Student: Which surface of the target, a DinB family protein from a Chloroflexota bacterium, does this 67-residue minibinder cover?

Target: MEVAEFIQHALERVTRSTTRVLTGLNDEELMWRPGPECNSIALILFHGARSEDSFIQERVLGQPQIWESEEWHKKLNMQPSDRGAGLTSEQIVAFHVVDTKTLMSYCEAVRARTMAYLKDKKSSDFDRIVKMARFGDMPVGAVFALVLVHTAEHIGDISYLRGMQRGLNK

Starting binder: SRSFIKPEEQLAFRKFFYEVYKNEGTTATKKFFGERYPELTQADIYELIDMMSDGASDAEYEEFFRR

Here is the predicted structure of the unmutated complex.
Amino acid sequence: MEVAEFIQHALERVTRSTTRVLTGLNDEELMWRPGPECNSIALILFHGARSEDSFIQERVLGQPQIWESEEWHKKLNMQPSDRGAGLTSEQIVAFHVVDTKTLMSYCEAVRARTMAYLKDKKSSDFDRIVKMARFGDMPVGAVFALVLVHTAEHIGDISYLRGMQRGLNK
Amino acid sequence: SRSFIKPEEQLAFRKFFYEVYKNEGTTATKKFFGERYPELTQADIYELIDMMSDGASDAEYEEFFRR
């Protein structure tokens, strides 16, 4: 199995899992937080999409994040600098997505651009070293591993938050 | 070397950098600081953005400017 095929298969699997854990949730459930210093599902989704956009479009491809180039920050009524990371307790409490449908569209657009990158790649293309700032230097393949692991961790968090609200297997 | 900014000027520089980043986003910040500060690489600018987004300590900023 070539490196690109492995990554595509893994991303397709985590995409299906994300869809499954979000199925049937309404806006109130997406914004729900179990306590004052806890993430909501919406915040987890926002941070995940912003991270993938930055890592793949900007750091791997050298292109503007679609957050900027497609003006998603305007569509979501957010600041260009909003990433859903490093938030104070006050910022977590104030976090609100005015339109969860638009948030889902951003997440989908980011993933579609990630999948588009993979379509014509050879295994050797994943050996190129990219500068990941505070993550250090790493090959493109390791950046995709970071995206996959980060996404899987978020699916686990979302699944648990769903279970807290709906109960297991609901 | 990033020592071109004197220690006593670093806080003012960080505040200015953050205001540009907050209002204009990554692309504009890279262009503005890349053109004005030839001592900063694009990797340096990305590192500053990440440090600010992650809530880096004053000691981390001091280390950044020392290198």

Tutor: A highly charged patch: Glu58, Arg59 and Glu68 on the target's helices, and Ser81, Arg83 and Arg134 on its loops. The binder's first helix meets Ser81, its second meets the glutamates, and its third and fourth face the arginines. All structures and binding effects here are computed rather than measured.

Student: In the first round, how's binding affected by T26E?

Tutor: Negatively, the prediction says. In helix 2, binder Thr26 rests against target Glu58 and hydrogen-bonds through its backbone to target Glu68. With glutamate there, no reliable binding arrangement emerges, probably because a third acid is repelled by those two.

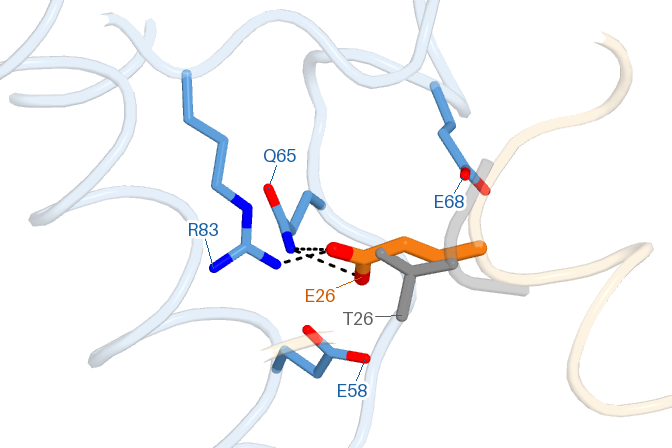
T26E, with the old side chain gray, the new one orange, and target Glu58, Gln65, Glu68 and Arg83 blue. These views use one predicted model apiece and draw its polar contacts as dashes; the text counts only contacts that most of the models share.

Student: Imagine a version differing from the baseline, our best design so far, only by K22R+D50K. How would its affinity compare?

Tutor: Lower predicted affinity. Binder Lys22 only grazes target residues 79 to 81, but Asp50 forms a salt bridge with target Arg83 and lies against Arg134. The variant cannot be placed with confidence. A lysine among arginines is the likelier culprit, though the two mutations are not separated.

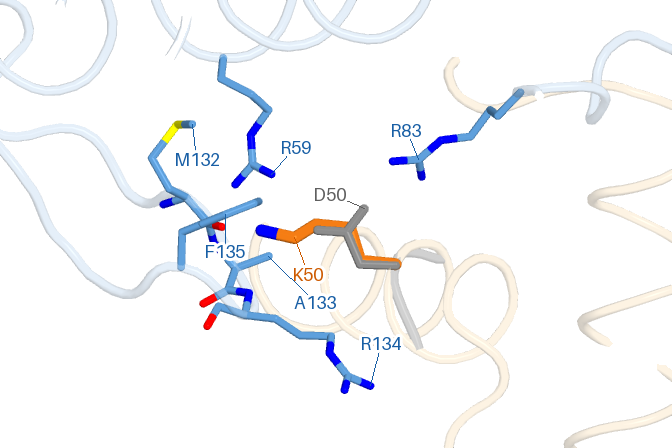
D50K laid onto the earlier design's pose, with target Arg59, Arg83 and Arg134.

Student: Would the M51L variant outcompete the baseline for the target?

Tutor: Plausibly not; they are modelled as evenly matched. In helix 3, leucine leans on target Arg134 as methionine does, so one hydrophobic side chain seems to stand in for the other. Met51 stays.

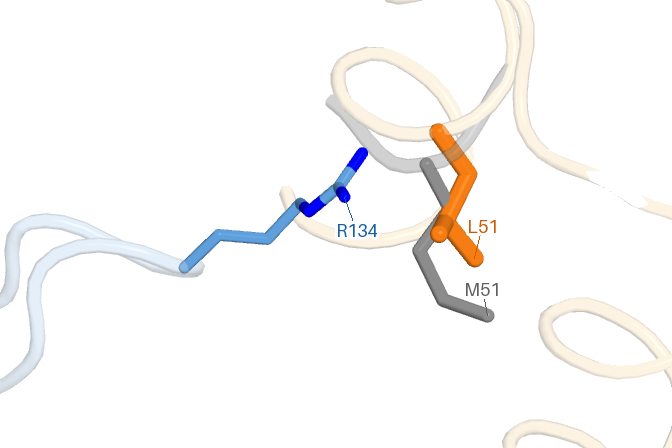
M51L beside target Arg134.

Student: Is M51D a gain or a loss for binding, in your view?

Tutor: Seemingly neither; a predicted wash. Binder Asp51 gains a salt bridge to target Arg134, while binder Glu60 loses its own. The acids may simply trade one partner, and the baseline is unchanged.

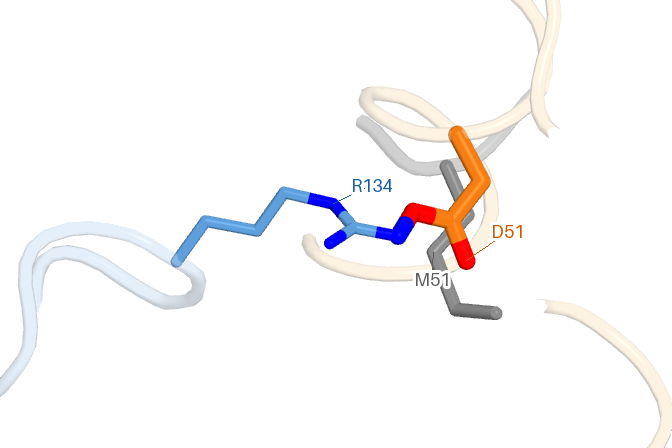
M51D beside target Arg134.

Student: How's binding affected by D50N+S53N?

Tutor: Negatively, as modelled. Binder Asp50 and Ser53 both meet target Arg83, and with two asparagines the binder finds no convincing placement. Losing the charge at 50 could explain that, but so could the larger side chain at 53.

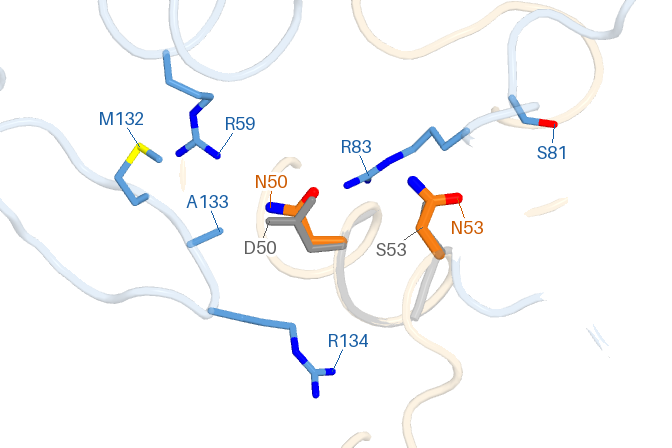
D50N+S53N laid onto the earlier design's pose, with target Arg59, Ser81, Arg83 and Arg134.

Student: Picture the baseline with only E47Q+A56T. How would affinity compare?

Tutor: Comparable, by prediction. Binder position 47 skims target Ala133 and Arg134 either way. Thr56, in a binder loop, adds a hydrogen bond to Arg134, and binder Ser53 gains a backbone bond with target Gly86. Such bonds may only repay the cost of displacing water. Neither mutation is kept.

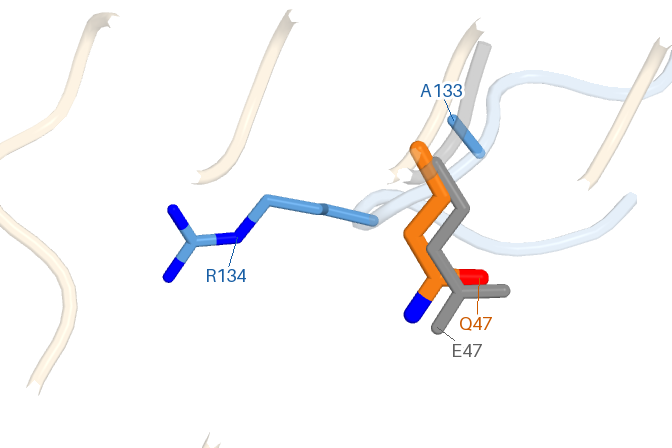
E47Q with target Ala133 and Arg134.

Student: Would D54Y outcompete the baseline?

Tutor: Yes, it is predicted to, and it becomes the new baseline. Binder position 54 swaps a salt bridge with target Arg134 for packing against it. Elsewhere, binder Lys30 pairs with target Glu58, though close to the like-charged Arg59, and binder Tyr46 hydrogen-bonds to target Ser54. Binder Asp50 loses its bridge to Arg83, and Met51 and Glu60 lose their contacts with Arg134. An uncharged residue here may let the whole interface settle differently.

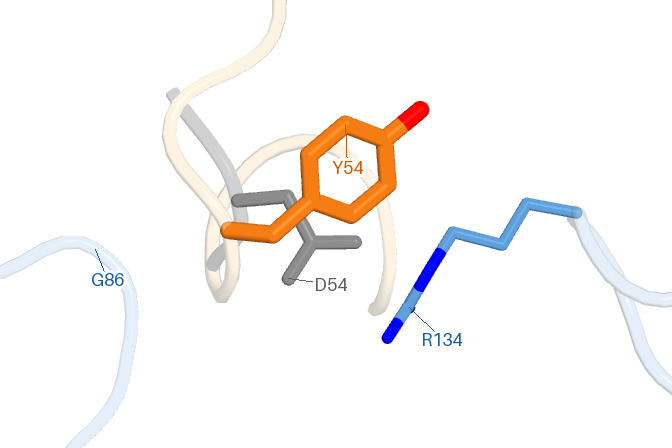
D54Y with target Gly86 and Arg134.

Student: Would you call A43D a gain or a loss?

Tutor: Seemingly a gain in computed binding, and it is carried forward. Binder Ala43, early in helix 3, hardly reaches target Lys131. Aspartate sits against that lysine and forms a salt bridge with target Arg59, so an acid appears to suit this positive neighborhood.

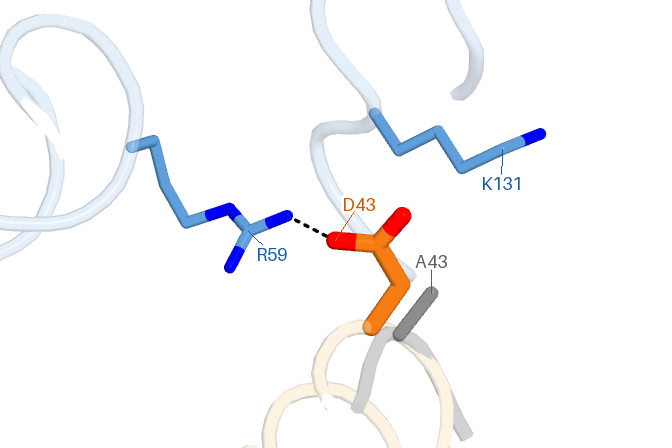
A43D with target Arg59 and Lys131.

Student: How's binding affected by going back with Y54D?

Tutor: Negatively, according to the prediction, so Tyr54 stays. Binder Asp54 and Glu60 recover their bridges to target Arg134, and Met51 its packing. However, binder Asp50 leaves Arg134 for Arg83, and Thr26 loses a hydrogen bond to target Glu68. Restoring salt bridges need not help when neighboring contacts shift too.

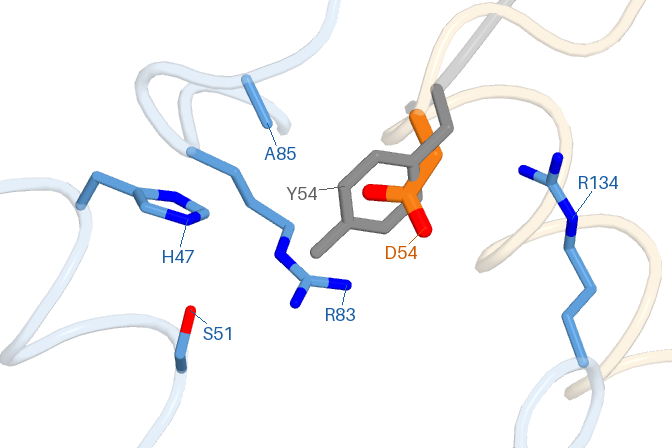
Y54D with target Arg83, Ala85 and Arg134.

Student: Suppose the only difference is K22M+E24L. How would affinity compare?

Tutor: It is expected to be lower than the baseline's. Both positions, in binder helix 1, merely brush the target loop around Pro80 before and after, so the contacts don't explain the loss.

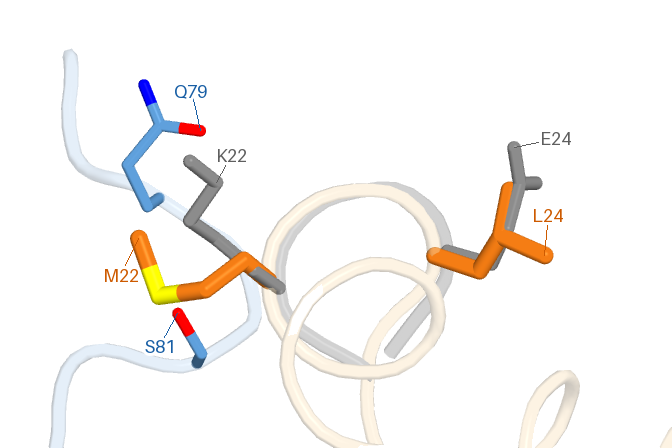
K22M+E24L with target Gln79 and Ser81.

Student: Would Y21N+K30Q outcompete the baseline?

Tutor: No, it is predicted to lose by a wide margin. Binder Tyr21 lies against target Ser81, and Lys30 bridges to target Glu58. With both the ring and the charge gone, no dependable complex appears. Either loss could be responsible.

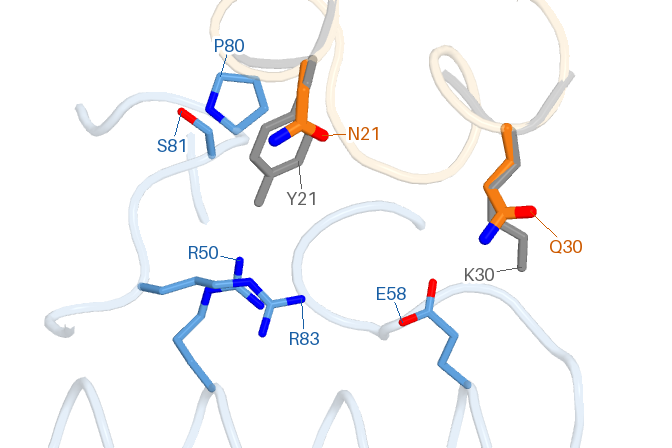
Y21N+K30Q with target Glu58, Pro80, Ser81 and Arg83.

Student: Is K22D a gain or a loss, as you see it?

Tutor: Seemingly a loss in modelled binding. Where lysine makes only glancing contact, binder Asp22 nestles against target Ser81 and hydrogen-bonds to it. But binder Asp50 stops packing against target Arg134, so the local gain may carry a distant cost.

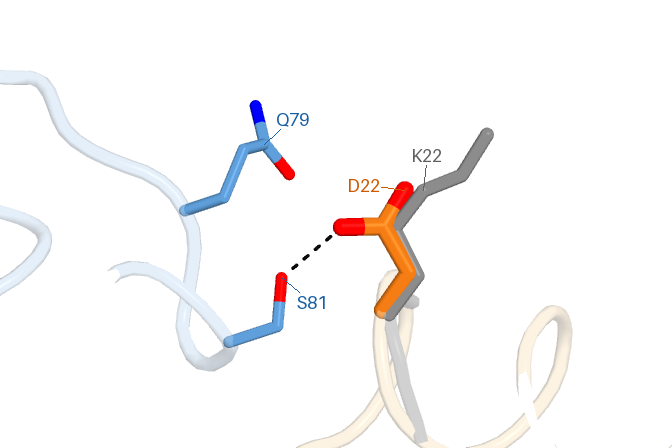
K22D with target Gln79 and Ser81.

Student: How's binding affected by G25A?

Tutor: Very negatively, in the prediction. Binder Gly25 scarcely meets target Glu68 and Pro80. Alanine presses on Glu68, and binder Tyr21 and Lys22 gain hydrogen bonds to target Ser81, none of which explains such a drop. Perhaps the turn between helices 1 and 2 needs a backbone shape that glycine adopts most easily.

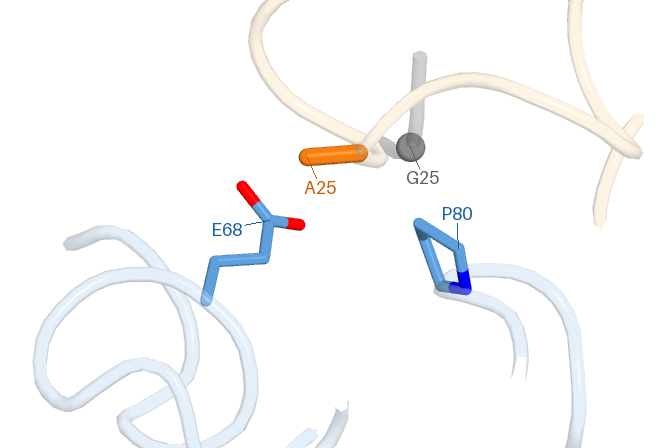
G25A with target Glu68 and Pro80.

Student: Imagine E24N+K30E+Y46H+Y54K on the baseline. How would affinity compare?

Tutor: Far lower predicted affinity, with no trustworthy placement. Binder Glu24 is peripheral, but K30E turns the partner of target Glu58 into another acid, and Y54K puts a positive charge by target Arg134. Y46H also replaces a ring that contacts target Ser54, Glu58, Arg59 and Ala133. Repulsion is plausible, though no single mutation can be blamed.

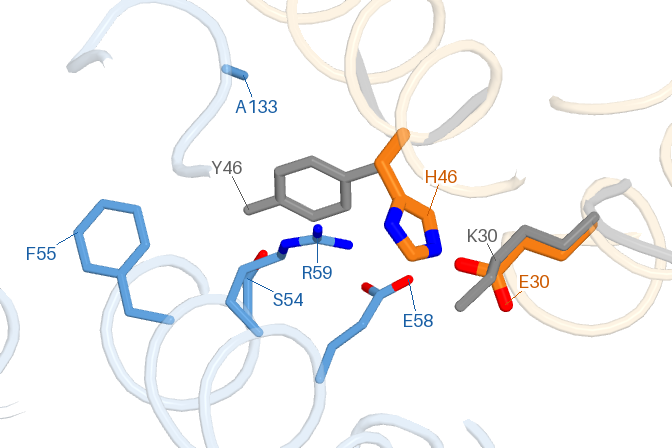
Y46H+K30E laid onto the earlier design's pose, with target Ser54, Glu58, Arg59 and Ala133.

Student: Would Y46R+S53D outcompete the baseline?

Tutor: Yes, on the predictions it plausibly would, and both are kept. Binder Arg46 gives up tyrosine's hydrogen bond to target Ser54 but retains the packing and bridges to Glu58, despite nearby Arg59. Binder Asp53 adds a salt bridge to serine's contact with target Arg83. Binder Asp50 now engages target Arg59 and the Arg134 backbone, and Glu47 rests on Arg134, while Thr26 loses its bonds to target Glu68. Both new charges find opposite partners, so either or both may help.

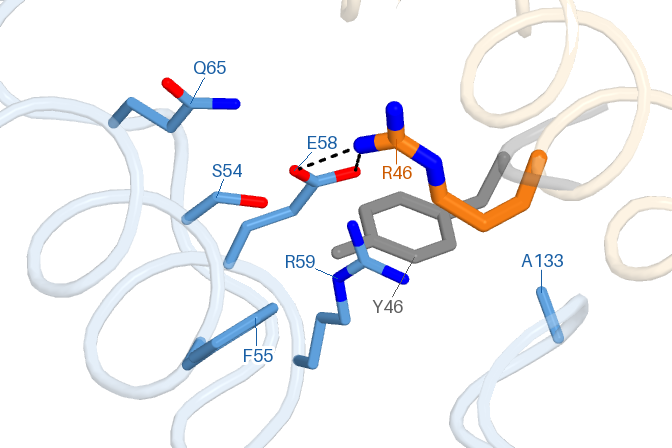
Y46R with target Ser54, Glu58, Arg59 and Ala133.

Student: Would you judge K22E+A56K a gain or a loss?

Tutor: Seemingly a large loss in predicted binding. In this baseline, binder Lys22 lies against target Gln79, and Ala56 is just within reach of target Arg134. The variant has no well-defined bound position. Lys56 may repel that arginine, and an acid at 22 has already fared poorly alone.

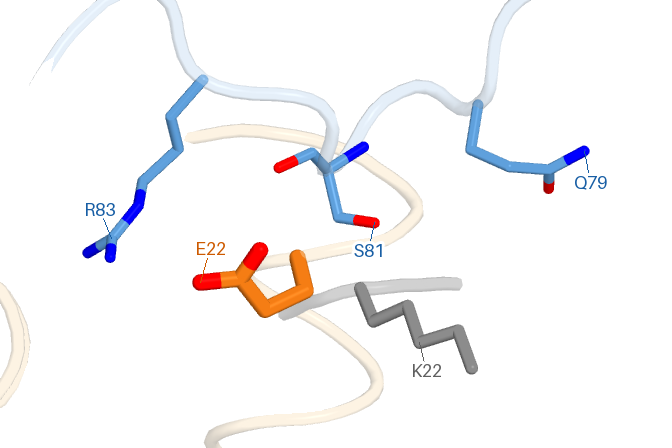
K22E with target Gln79, Ser81 and Arg83.

Student: How's binding affected by M51L on this baseline?

Tutor: It isn't, really, as computed. Leucine again keeps the contact with target Arg134, although binder Asp50 loses its bond to that residue's backbone and its contact with target Phe135. Met51 is retained.

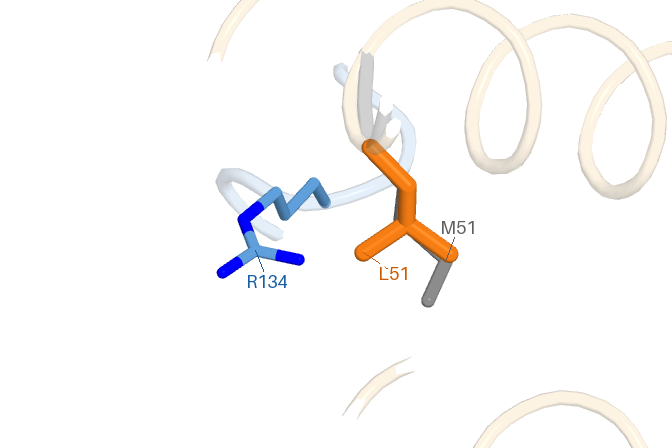
M51L next to target Arg134.

Student: Consider a version differing only by F16A+T26S+R46L+Y54A. How would its affinity compare?

Tutor: Higher predicted affinity, making it the baseline. Binder Ser26 hydrogen-bonds to target Glu58 and, through its backbone, to Glu68, where threonine has become only loosely engaged. Binder Leu46 gives up the Glu58 bridge but also removes a positive charge beside target Arg59. Ala54 sheds tyrosine's hydrogen bond to target Arg83 and its packing with Ala85 and Phe135. Binder position 16 has no lasting target contact either way, and Asp43 ends up near the like-charged target Asp137. Re-anchoring helix 2 may outweigh the losses, but the credit belongs to the set.

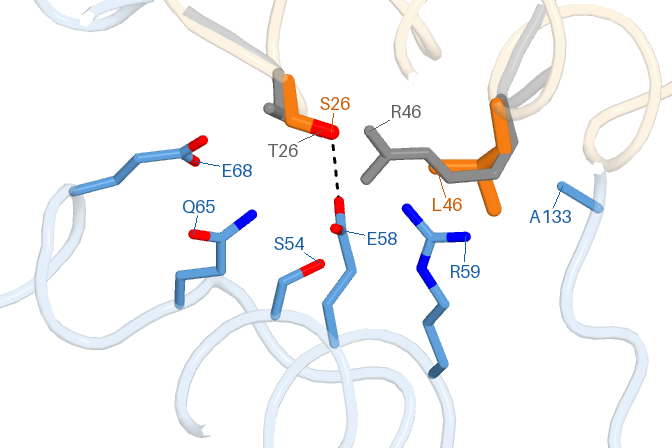
R46L+T26S with target Glu58, Arg59, Glu68 and Ala133.

Student: Which design comes out best overall?

Tutor: That one, predicted to bind far better than the start. It carries F16A+T26S+A43D+Y46L+S53D+D54A.

Final binder: SRSFIKPEEQLAFRKAFYEVYKNEGSTATKKFFGERYPELTQDDILELIDMMDAGASDAEYEEFFRR

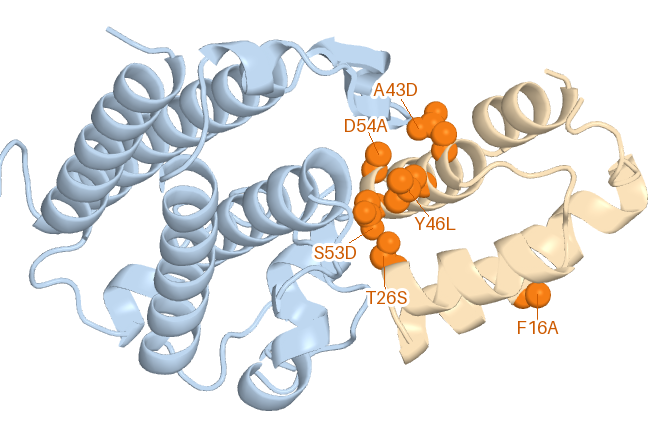
The whole final complex, with the target pale blue, the binder pale orange, and side chains that differ from the start as orange spheres.

Student: So what does this target want from a binder?

Tutor: The predictions favor an acidic helix 3 along the target's basic patch. Binder Asp43 sits against target Lys131 and Ala133, Asp50 pairs with target Arg59 and holds the Arg134 backbone, and Asp53 pairs with target Arg83. Of these, only Asp43 shows its benefit as a lone mutation. Binder Glu47, Met51 and Glu60 surround Arg134, with position 51 also accepting leucine or aspartate.

Facing target Glu58 and Glu68, they favor small hydroxyl side chains at binder positions 26 and 27 and a lysine at 30. Nearby, they favor keeping binder Tyr21 against target Ser81, along with Lys22 and the turn's Gly25. Binder position 54 seems to do better uncharged, and neither it nor 46 needs to be large in the final combination.

They disfavor acids at binder positions 22 and 26, and even an added methyl at 25. Judging only from combined mutations, they also argue against removing or reversing the charges at 30 and 50, or placing lysines beside target Arg134.